The target is the tail terminator from Cohnella.

Target sequence: MTTIFEVREAVIGTIGEAFPGMPILAEEIPQEQARPFFFVKDLPVVHSRIMGRRYVRSHSYEVQYFPSSIEGANQEILDVAERLTELLEQIRLGSGNLRGKGMRFETVEGVLRFMVTTDIHVFKTKEPVPLMGSASFKERVE

Starting nanobody (VHH) binder, numbered sequentially along the chain: QVQLVESGGGLVQAGGSLRLSCAASGSSLSDYEVGWYRQAPGKQRELVAAINRKGTTNYADSVKGRFTLSRDNAKNTVYLQMNSLKPEDTAVYYCNVWYGTSYWGQGTQVTVSS

All structures and binding effects described here are computed predictions, and none has been measured.

Trial 1 makes the binder substitution A50S in CDR2, and the variant ranks level with the starting design, which remains the current lead. Alanine and serine both only graze target G21, so the added hydroxyl appears to gain nothing.

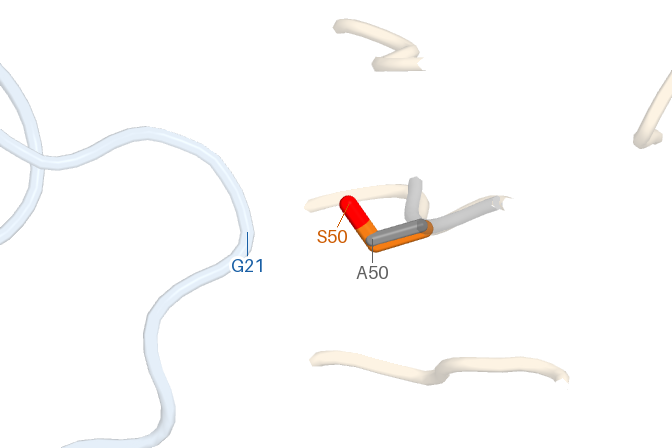
A50S beside target G21, with the old side chain in gray, the new one in orange and target residues in blue. In every panel, a dashed line is a polar contact in that particular model; some don't hold up in repeat predictions, and the text doesn't count them.

Trial 2 tests Y99F in CDR3, which scores far below the current lead. The tyrosine rests against target E9 and hydrogen-bonds to it, whereas the variant has no reliable placement on the target. Keeping the ring without its hydroxyl may leave a nonpolar group beside a carboxylate it cannot satisfy.

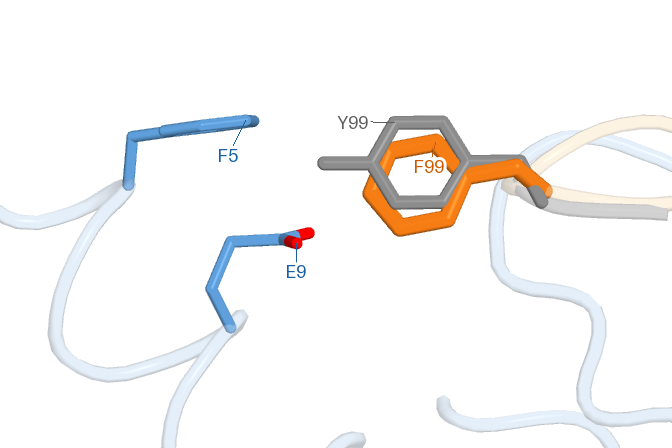
Y99F overlaid on the earlier pose, with target F5 and E9.

In trial 3, the CDR3 substitution T101R ranks higher and becomes the current lead. Threonine hydrogen-bonds to the backbone of target E28. Arginine instead lies against target E27 and E28 and forms a salt bridge with E27, suggesting that a long, positive side chain suits this acidic loop.

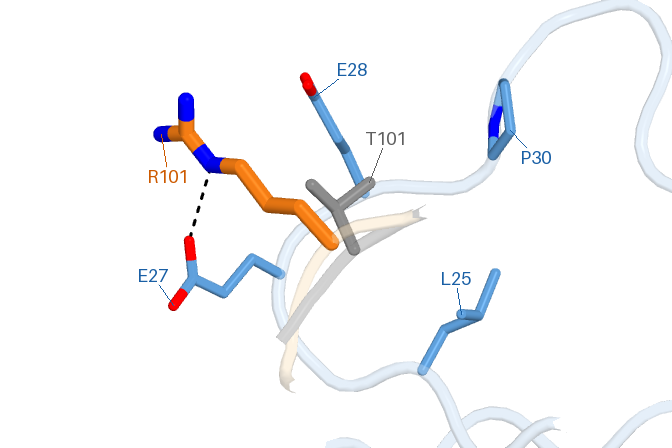
T101R with target L25, E27, E28 and P30.

Trial 4 introduces N58D in CDR2, and the model finds binding far less likely. Asparagine sits against target P20, but the aspartate variant cannot be placed with confidence. Since the two are similar in size, the likely cost is a negative charge beside a nonpolar proline.

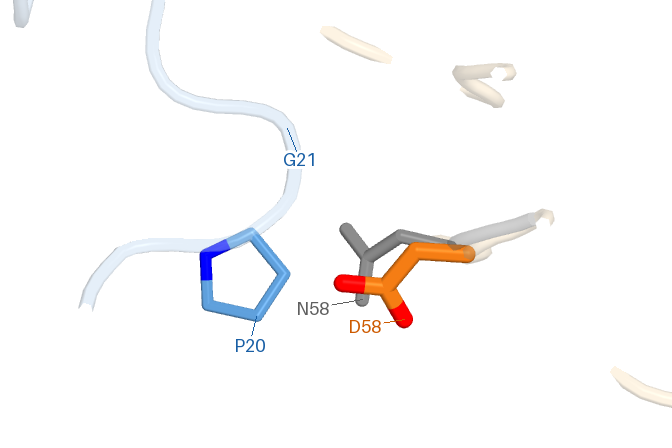
N58D overlaid on the earlier pose, with target P20 and G21.

Trial 5 combines A50T in CDR2 with G100A and S102K in CDR3, and ranks far lower. In the current lead, A50 brushes target G21, G100 makes backbone hydrogen bonds with target A26 and E27, and S102 contacts target L25 and P30 while hydrogen-bonding to Q33. No dependable pose emerges, and the loss cannot be assigned to one substitution.

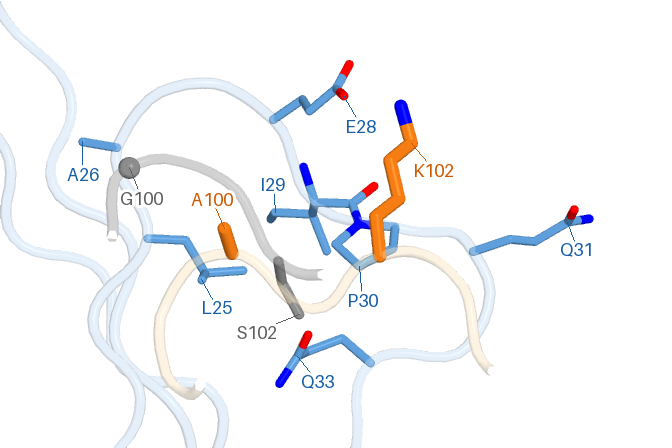
G100A and S102K overlaid on the earlier pose, near target L25, A26, P30 and Q33.

Trial 6 pairs R53P in CDR2 with N96A in CDR3, which together are expected to hurt binding greatly. R53 forms a salt bridge with target E9, while N96 lightly touches target Q33. Proline removes the charge and constrains the backbone, which could explain the uncertain pose, although N96A may contribute.

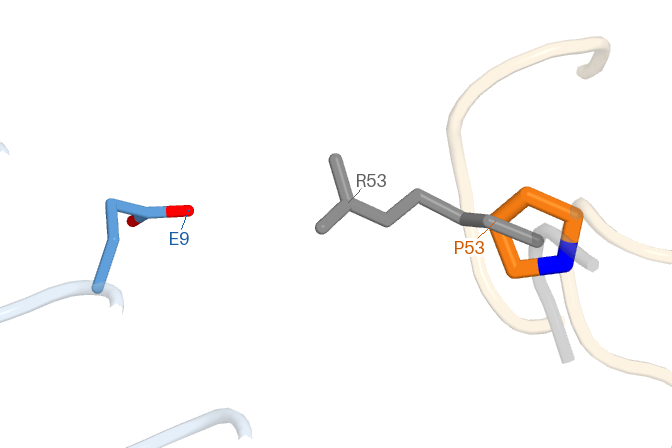
R53P overlaid on the earlier pose, with target E9.

With K54R in CDR2, trial 7 scores below the current lead. Lysine and arginine both form a salt bridge with target E17, so the contacts do not explain the decline.

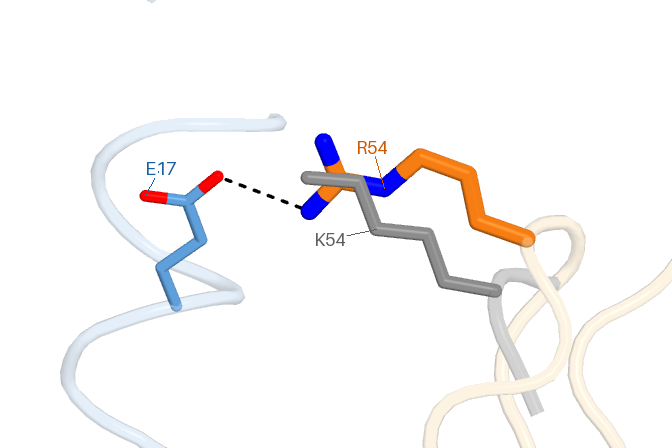
K54R with target E17.

Trial 8 makes R53I, G100Q and R101Q, and ranks far lower. The binder gives up the arginines that pair with target E9 and E27, and gains a side chain where its backbone meets target A26 and E27. The resulting pose is unreliable. Lost charge pairing is a plausible cause, but the individual effects are unresolved.

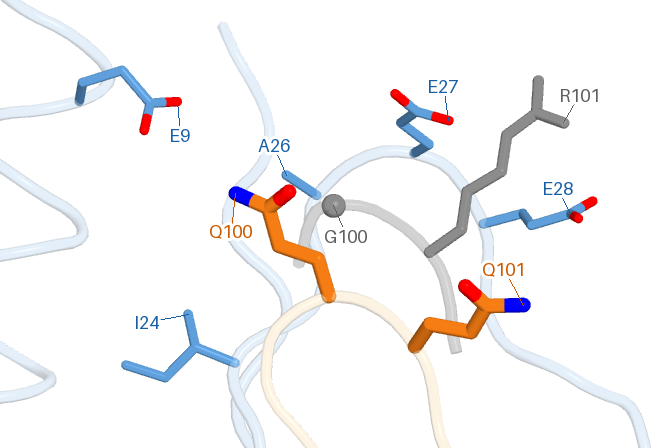
G100Q and R101Q near target E9, A26, E27 and E28.

In trial 9, S102N makes binding less likely, by the model. Serine fits against target L25 and P30 and hydrogen-bonds to Q33. With asparagine, the binder adopts a different pose in which this residue just reaches target F123. The original site may have little room for a larger side chain.

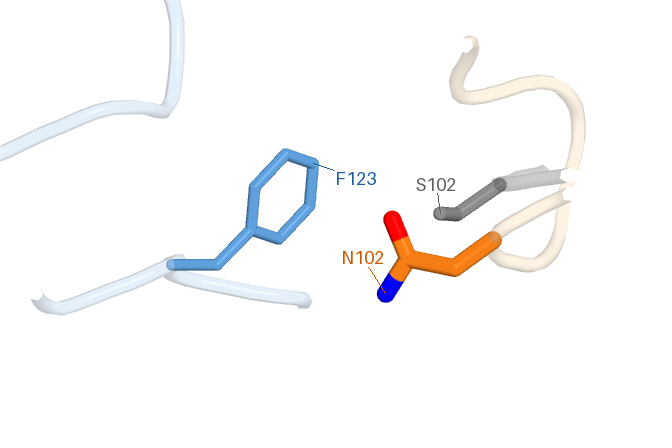
S102N near target F123, with the old binder overlaid on the new pose.

Trial 10 tests G100W, which scores far below the current lead. Glycine hydrogen-bonds through its backbone to target A26 and E27, and the tryptophan variant has no trustworthy pose. The bulky indole may be hard to accommodate in this version of CDR3 without disturbing that pairing.

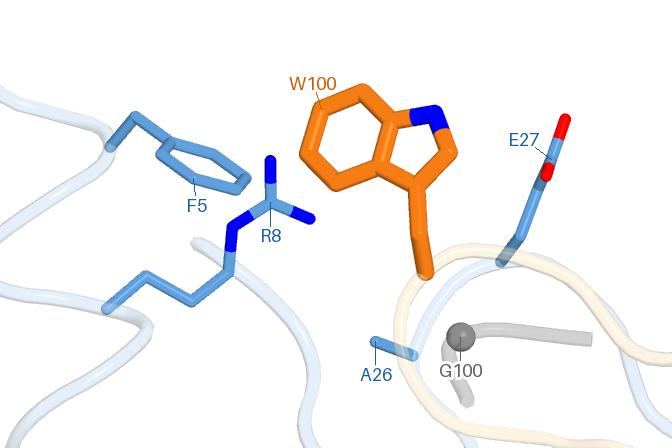
G100W with target F5, R8, A26 and E27.

Trial 11 makes R53K, and the variant ranks far lower, with no clear binding arrangement. Lysine retains the positive charge, so the salt bridge to target E9 may depend on arginine's longer reach and forked hydrogen-bonding group. That reading also fits the proline and isoleucine variants.

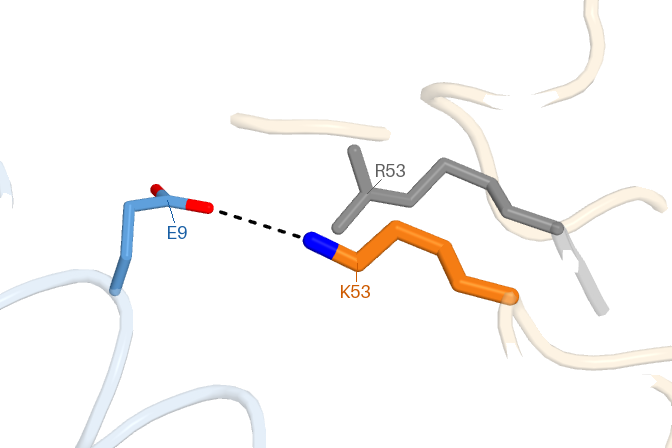
R53K with target E9.

Trial 12 combines E33N in CDR1, N52S in CDR2 and Y99N in CDR3; it ranks higher and becomes the current lead. Binder positions 33 and 52 make no persistent target contact before or after, and N99 gives up the tyrosine's packing and hydrogen bond with target E9. The contacts do not explain the gain, and no single substitution can be credited. The tyrosine is dispensable here, so the earlier Y99F result may reflect poor tolerance of a wholly nonpolar ring.

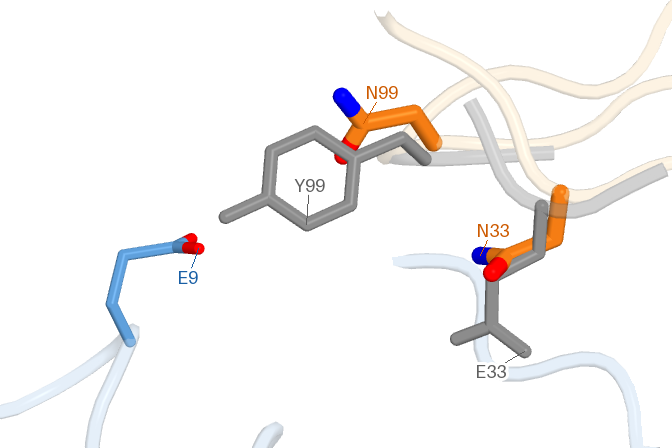
Y99N and E33N with target E9.

In trial 13, R101S and S102Y together are expected to hurt binding substantially. R101 now lies against target E27 and forms its salt bridge with E28, while S102 keeps its contacts with target L25, P30 and Q33. The variant cannot be positioned reliably, perhaps because of lost charge, crowding at position 102, or both.

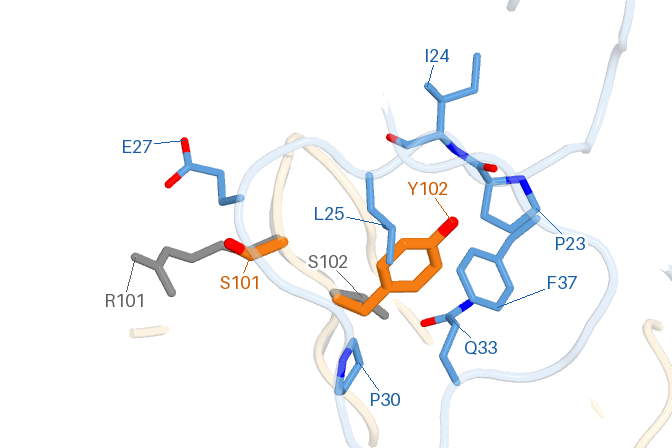
S102Y and R101S overlaid on the earlier pose, near target L25, E27, P30 and Q33.

Trial 14 pairs T56Q in CDR2 with G100Y, scores above the current lead and replaces it. Neither residue at position 56 contacts the target consistently. Y100 preserves the backbone hydrogen bonds to target A26 and E27, packs against both and against helical F5, R8, E9 and I12, and hydrogen-bonds to E9. These contacts suggest that G100Y drives the gain, although it is not tested alone. Tyrosine may fare better than tryptophan because of its shape and hydroxyl, or because the earlier Y99N has freed space near target E9.

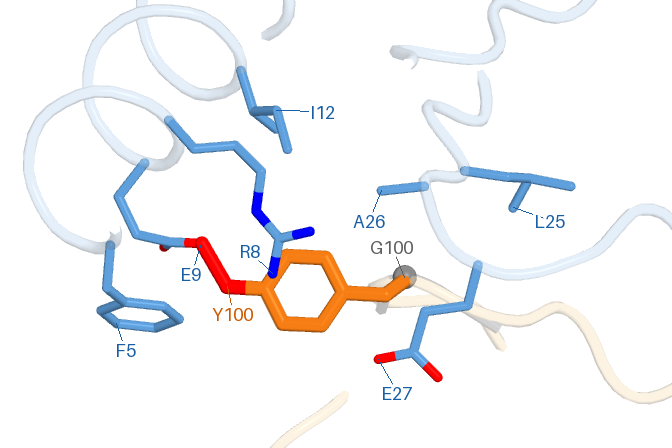
G100Y with target F5, R8, E9, I12, A26 and E27.

Trial 15 makes K54R, N99F and Y100G, and ranks far lower, with no credible pose. In the current lead, K54 has no lasting target contact and N99 only skims target I24 and L25. Removing the Y100 ring sacrifices its packing on the target helix and its hydrogen bond to E9. However, arginine at 54 and phenylalanine at 99 each lowered the ranking earlier, so the cause may be shared.

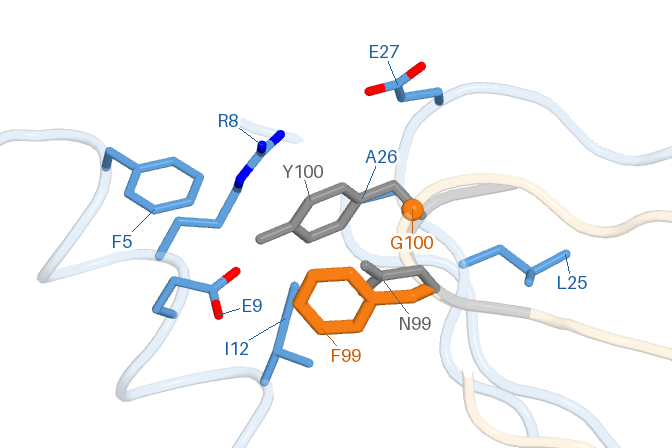
Y100G and N99F overlaid on the earlier pose, near target F5, R8, E9, I12 and L25.

The best design is that of trial 14, carrying E33N, N52S, T56Q, Y99N, G100Y and T101R. It ranks far above the start, and its predicted interface is moderately confident.

Final sequence: QVQLVESGGGLVQAGGSLRLSCAASGSSLSDYNVGWYRQAPGKQRELVAAISRKGQTNYADSVKGRFTLSRDNAKNTVYLQMNSLKPEDTAVYYCNVWNYRSYWGQGTQVTVSS

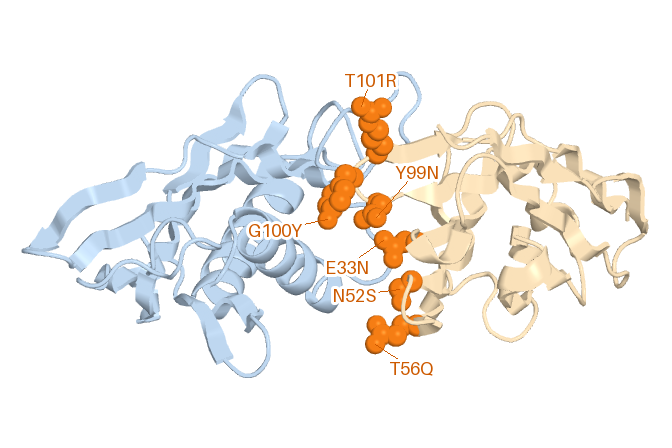
The final complex, with the target in pale blue, the binder in pale orange and changed side chains as orange spheres.

Against this target, the predictions favor a CDR3 that pairs its backbone with target A26 and E27. Tyrosine at binder position 100 adds helix packing and a hydrogen bond to target E9, in a design with asparagine at 99. Arginine at 101 complements target E27 and E28, and a small polar serine at 102 fits beside target L25, P30 and Q33. Binder W98 covers target P23 and L25, and neutral N58 meets target P20 and G21. In the framework, whose residues are not varied, L47 contacts target G21, and Y37, R45 and W104 surround target A34, with W104 also hydrogen-bonding to target Q33.

The predictions disfavor aspartate at binder position 58, phenylalanine at 99, arginine at 54, larger residues at 102 and, at least beside Y99, tryptophan at 100. They also favor keeping binder R53, since every variant replacing it ranks far lower, although its salt bridge to target E9 is not among the final design's main contacts.